A binder for this site on a Bacteroidaceae PD-(D/E)XK nuclease family transposase had to cope with mixed chemistry. Aliphatic and aromatic side chains lay among charged and polar groups, and covering such a surface means burying its nonpolar parts without leaving the polar ones cut off from both water and a partner. All structures and changes in binding described here were predicted by computation, and none was observed experimentally.

Target sequence: MERNNNYDLKLAGYIWSILRTRPIVMMSWGIDTNTVRPVNLGLEFHVQGFRHTGMVQVILDEGKDLFEIHLIPDSEGERKIIEDVYFDMLVSVIDENVEKTDDYEKRISEEYGIIRE

Starting sequence of the 70-residue minibinder: NEEEKEITEEEKKEFLLVLAINARRFGLKGLFEFGKEEVKKIKVWNDLLKITEAMPKVIKKIKKEEAENQ

Predicted structure:
Amino acid sequence: MERNNNYDLKLAGYIWSILRTRPIVMMSWGIDTNTVRPVNLGLEFHVQGFRHTGMVQVILDEGKDLFEIHLIPDSEGERKIIEDVYFDMLVSVIDENVEKTDDYEKRISEEYGIIRE
Amino acid sequence: NEEEKEITEEEKKEFLLVLAINARRFGLKGLFEFGKEEVKKIKVWNDLLKITEAMPKVIKKIKKEEAENQ
């Protein structure tokens, strides 16, 4: 059994376990859970959010023991890389870069009559 | 994780907001109606996780249905 395959699967599973602690947030990204798969040193999945539609890759930078978030658009545009992401910031960093501003949430909440504190 | 953790009323409202946002974003009126029915069934975090995992198929089905009605 190759060490690299086992390590990649464990790392991808670890990343996924962090993301799935916030299922409502993941749903807000328009995540396609059928696209969730391990990649080298990380995890990738497709999203369809307000700020980003395309692949998201969560990659471990082994030298820093920190993560990179790669945003790979489906349309034209270059890969965007957010470096130096702590494991407990993965969800919030992805959310900021994939989804919308608070103003849009307020507008939709009012339109649909959803009152939040 | 706390898959058995009870879902709060605020989390139910957040769920509905997310579905409303996506309904508006994709023009899928049926998606918010789906959310209104599902929120009646959600009790614990595991219920939300299952809905999240099912969402791509739900969206695909609703897109097909609404395209056929246009």

The starting design had no reliably modelled position on the target, so its contacts could not be assigned. Each mutant was made from the best design so far and compared with it, and mutations always refer to the binder.

N1L, in the loop at the binder's N terminus, ranked about level with the starting design. The leucine lay against target T21, but this contact brought no clear advantage, and the mutation was not kept.

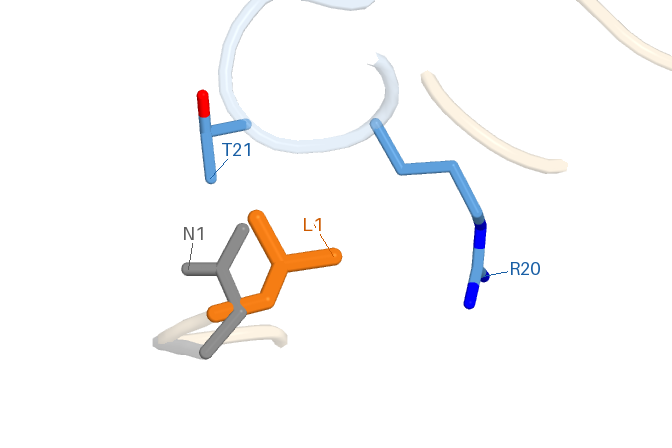
The N1L site, with the old side chain in gray, the new one in orange and target residues R20 and T21 in blue. Only one of the repeated predictions is pictured each time, with dashes for its possible hydrogen bonds; the text follows the consensus of the predictions, so the two can differ.

E10P, in helix 1, was expected to leave affinity essentially unchanged. Proline removed a negative charge and restricted the backbone, yet the binder's placement stayed uncertain, and E10 was retained.

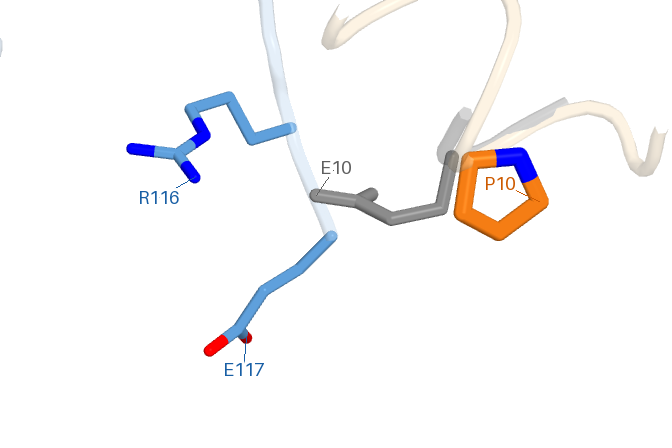
Binder mutation E10P, shown with target R116 and E117.

At the next position of helix 1, E11M performed much like the start in silico. Exchanging a carboxylate for a flexible nonpolar side chain did not produce a well-defined complex, and the mutant was set aside.

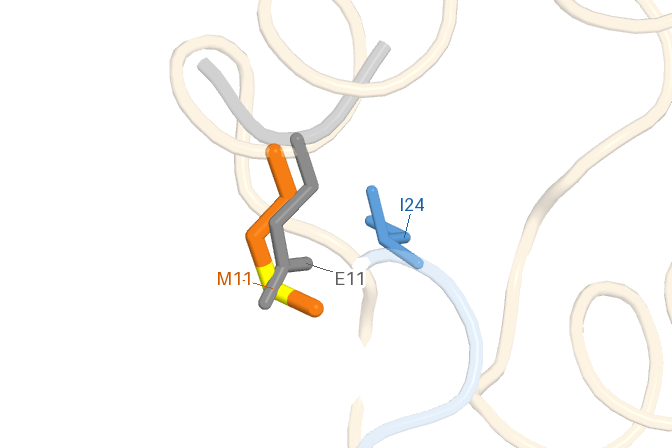
Close-up of E11M with target I24.

F15V, also in helix 1, was predicted to destabilize the complex. Valine offers less nonpolar surface than phenylalanine and is less suited to a helix. Either property may have mattered, but neither design had dependable contacts to support an explanation.

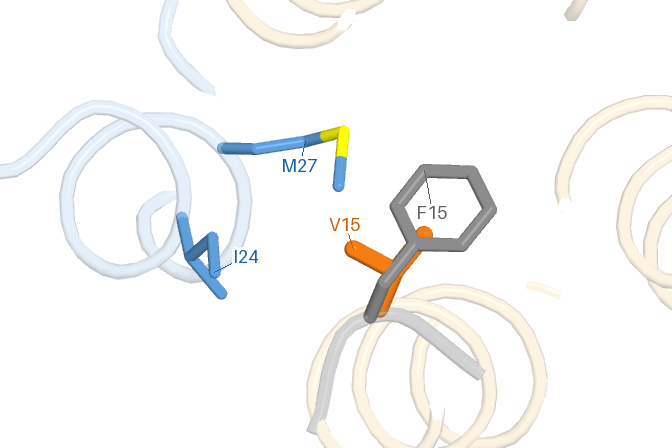
The F15V mutation alongside target I24 and M27.

In helix 3, P56A ranked lower than the start. Alanine usually suits a helix better than proline, so helix preference did not account for the result, and the mutant's placement was too uncertain to suggest another cause.

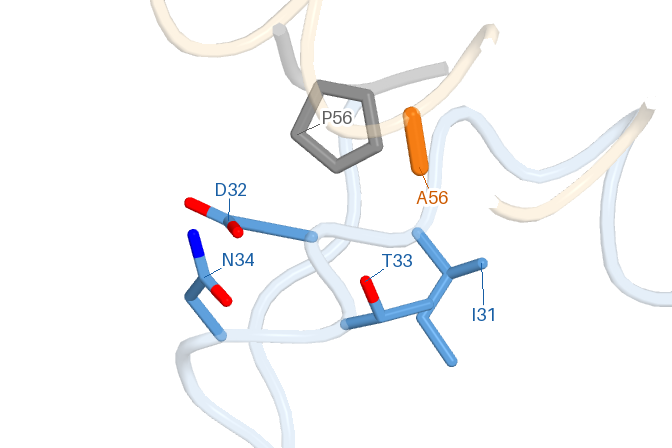
P56A, drawn with target I31, D32, T33 and N34.

L48Y, in the same helix, underperformed in silico. No trustworthy binding geometry emerged with either residue, so a poor fit of the larger, hydroxyl-bearing ring remained only a possibility.

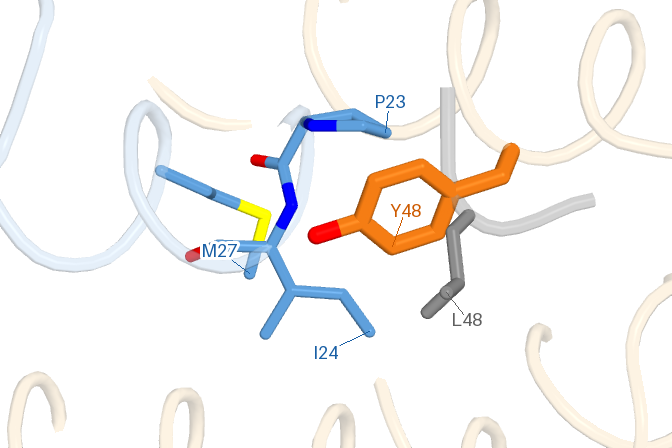
The L48Y site with target P23, I24 and M27.

L48G was expected to reduce affinity as well, again without a settled position on the target. Glycine removes the side chain and tends to loosen a helix. Taken with the tyrosine result, this suggested a preference for a medium-sized aliphatic residue, and binder L48 stayed.

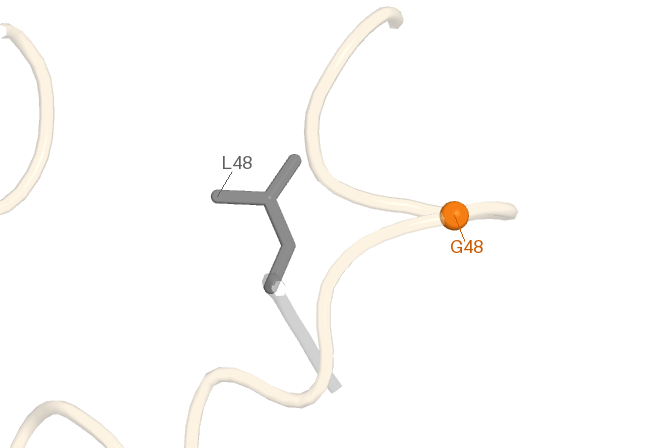
L48G, with the old binder laid onto the new pose and no target residue near enough to be drawn.

K13H, in helix 1, made no appreciable difference to the ranking. The histidine rested on target I114 and I115, but touching this nonpolar pair was not enough to displace the starting design.

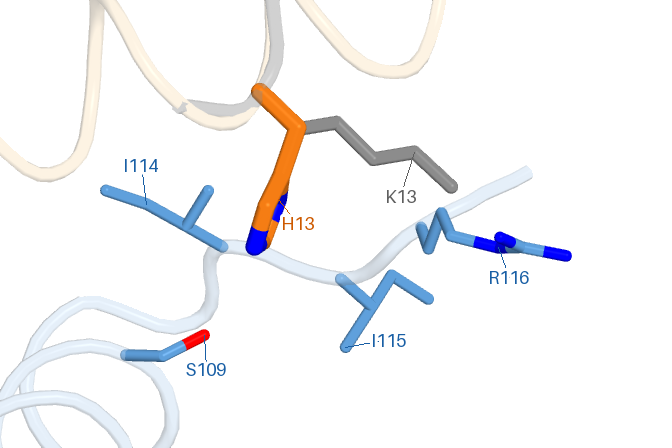
K13H together with target S109, I114, I115 and R116.

T52L, in helix 3, was predicted to stabilize the complex greatly. Where the threonine design had lacked a defined placement, binder L52 nestled against target P23, M26, M27 and T33 and made a backbone hydrogen bond with T33. Leucine is longer and less polar than threonine and more favorable in a helix, which probably let it anchor helix 3 on this largely hydrophobic patch. The mutant became the best design so far.

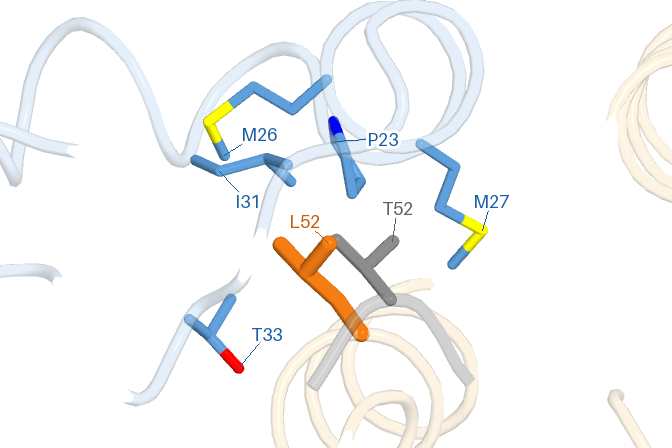
The T52L mutation with target P23, M26, M27, I31 and T33.

L49D, one turn away in helix 3, ranked far lower than the T52L design. Binder L49 had packed against target R20 and P23, whereas aspartate formed a salt bridge with R20 and gave up that packing. Elsewhere, binder E10 gained a salt bridge with target R116, and binder K13 met target I115. These additions apparently could not repay the loss of nonpolar cover near the anchor, and L49 was kept.

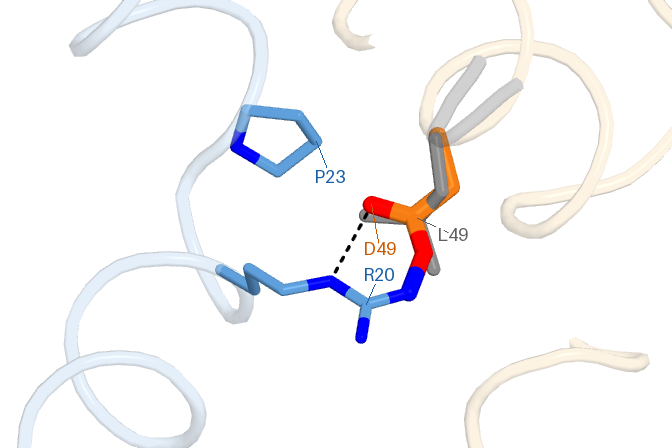
Close-up of L49D with target R20 and P23.

R25K, in helix 1, outperformed the T52L design in silico. The arginine had hydrogen-bonded to the backbone of target S28 and Q48, lain against Q48 and F50, and formed a salt bridge with E99. Lysine preserved all of this except the packing on Q48, so the contacts did not explain the gain, although its smaller charged group may have fitted more easily. T52L+R25K was carried forward.

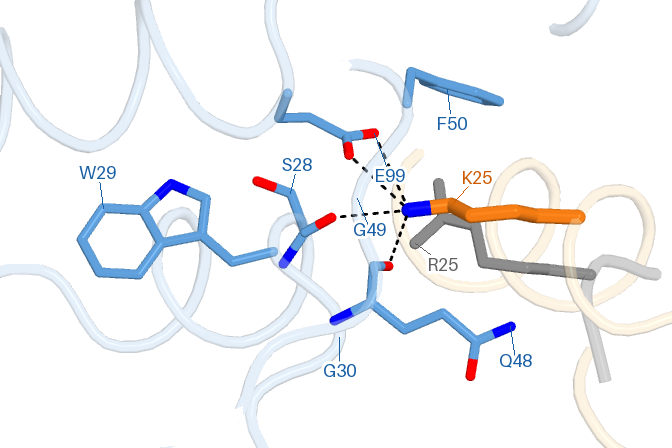
R25K among target residues including S28, Q48, F50 and E99.

F32S, in helix 2, was expected to enhance affinity further. The phenylalanine had leaned on target Y112 and I114, while serine made no lasting contact with the target. Binder I21 gained packing and a backbone hydrogen bond with target Y112 but left Y104, and binder L17 lost target E105 and S109. Removing the bulky ring may have allowed helix 1 to settle better against Y112. T52L+R25K+F32S became the best design so far.

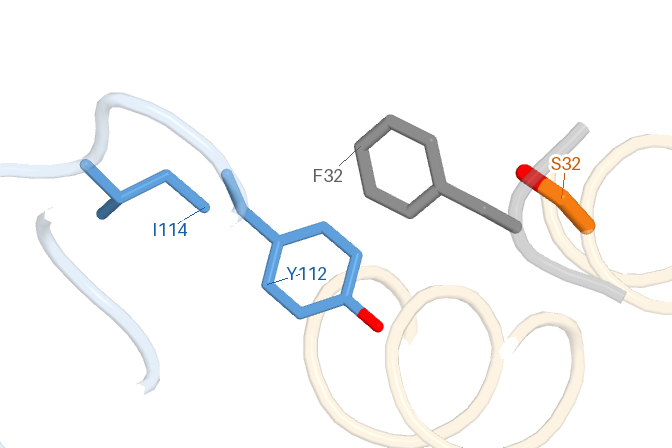
The F32S site, shown with target Y112 and I114.

K25F, in helix 1 of that design, was predicted to destabilize the complex severely. Binder K25 had supplied a hydrogen bond to the backbone of target S28, packing on F50 and a salt bridge with E99. Phenylalanine could offer neither polar interaction, which may be why the binder no longer had a reliable placement. The mutation was dropped.

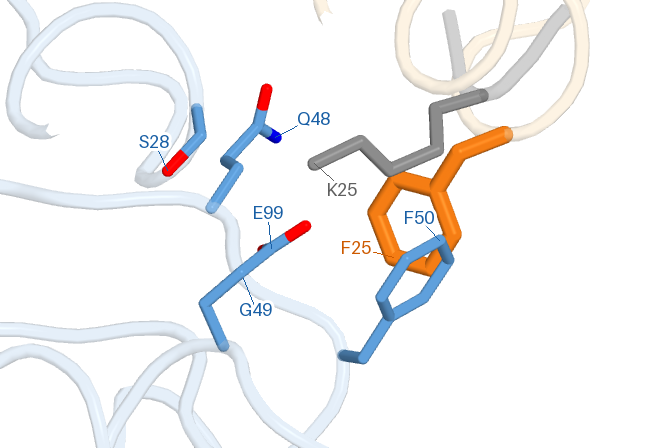
K25F with target S28, Q48, G49, F50 and E99.

K25Y also ranked far lower. Tyrosine kept the contact with target F50 but lost the bonds to S28 and E99. Binder I21 exchanged its interactions with target Y112 for packing on E111, and binder L17 moved from target R116 to E111 and I115. Both aromatic mutants pointed to a need for a flexible, positively charged hydrogen-bond donor, and K25 remained.

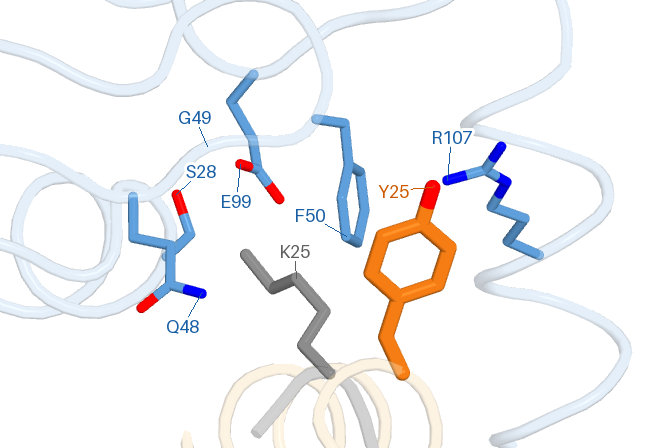
K25Y with target residues including S28, F50, E99 and R107.

E11M, now made in helix 1 of T52L+R25K+F32S, had little effect on predicted stability. The glutamate had only grazed target I24, whereas methionine packed against it. As in the starting design, the substitution offered no clear benefit and was not adopted.

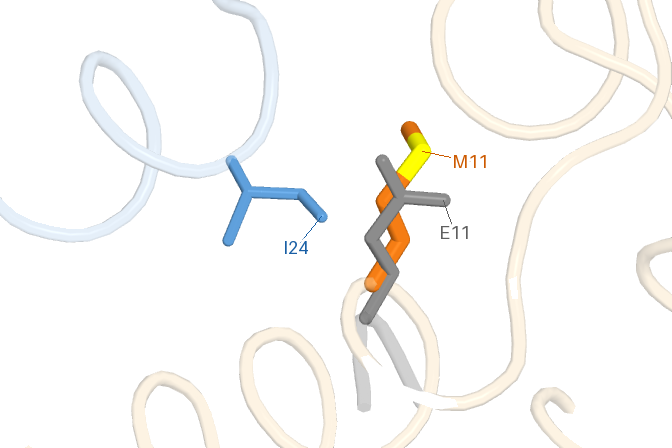
The E11M mutation beside target I24.

With I51V, in helix 3, the ranking stayed about the same. Both side chains contacted target M27, suggesting that isoleucine's extra carbon contributed little there. The best design so far kept I51.

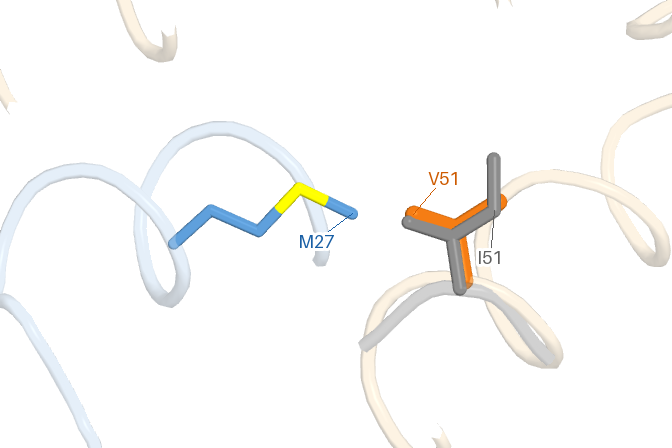
Close-up of I51V with target M27.

E14I, in helix 1, underperformed by a wide margin in silico and was discarded. The glutamate had lain against target I24, but with isoleucine the binder could not be placed with confidence. That contact alone did not explain so large a loss. Possibly glutamate packed through its methylene groups while keeping its charge in water, an arrangement that a branched nonpolar residue could not reproduce.

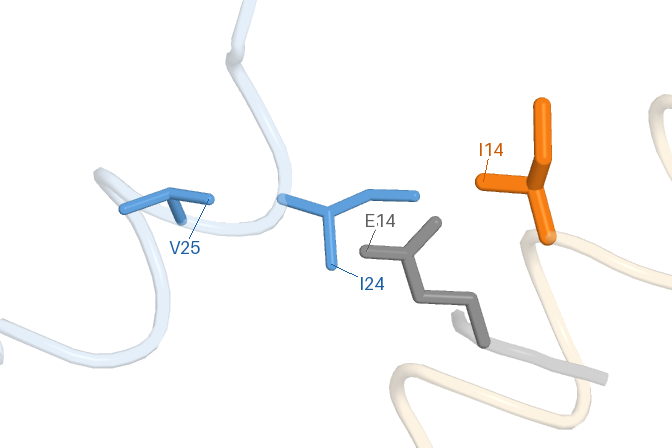
E14I, drawn with target I24 and V25.

The best design overall was T52L+R25K+F32S, which ranked far higher than the start and had a confidently predicted interface.

Final sequence: NEEEKEITEEEKKEFLLVLAINARKFGLKGLSEFGKEEVKKIKVWNDLLKILEAMPKVIKKIKKEEAENQ

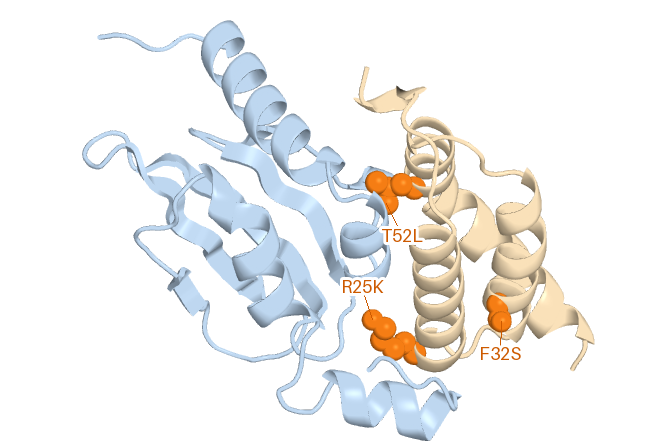
The whole final complex, with the target in pale blue, the binder in pale orange and the side chains that differ from the start as orange spheres.

The predictions favored a binder that covered the target's P23, I24, M26 and M27 with nonpolar side chains from two helices. Helix 3 contributed W45, L48, L49, I51 and L52, and helix 1 added F15 and V18. Leucine at binder position 52 gave the largest predicted gain, and leucine was also preferred to the alternatives tried at 48 and 49, while position 51 accepted either isoleucine or valine.

Along helix 1, the models favored a flexible cation at position 25, lysine more than arginine, to reach target E99 and the S28 backbone beside F50. In the final model, binder A20, I21 and R24 gathered on target Y112, and binder R24 and E3 formed salt bridges with target E111 and R20, respectively, although none of these binder positions was varied. At binder position 32, a small polar serine was preferred to phenylalanine even though it gave up direct contact.

The predictions argued against aromatic rings at binder position 25, aspartate at 49, tyrosine or glycine at 48, and the mutations E14I, F15V and P56A. Added contacts at binder positions 1, 11 and 13 made little difference. What they favored was an aliphatic anchor on the target's hydrophobic patch, a positive charge directed at its E99 and, by inference, room for helix 1 to lie against its Y112.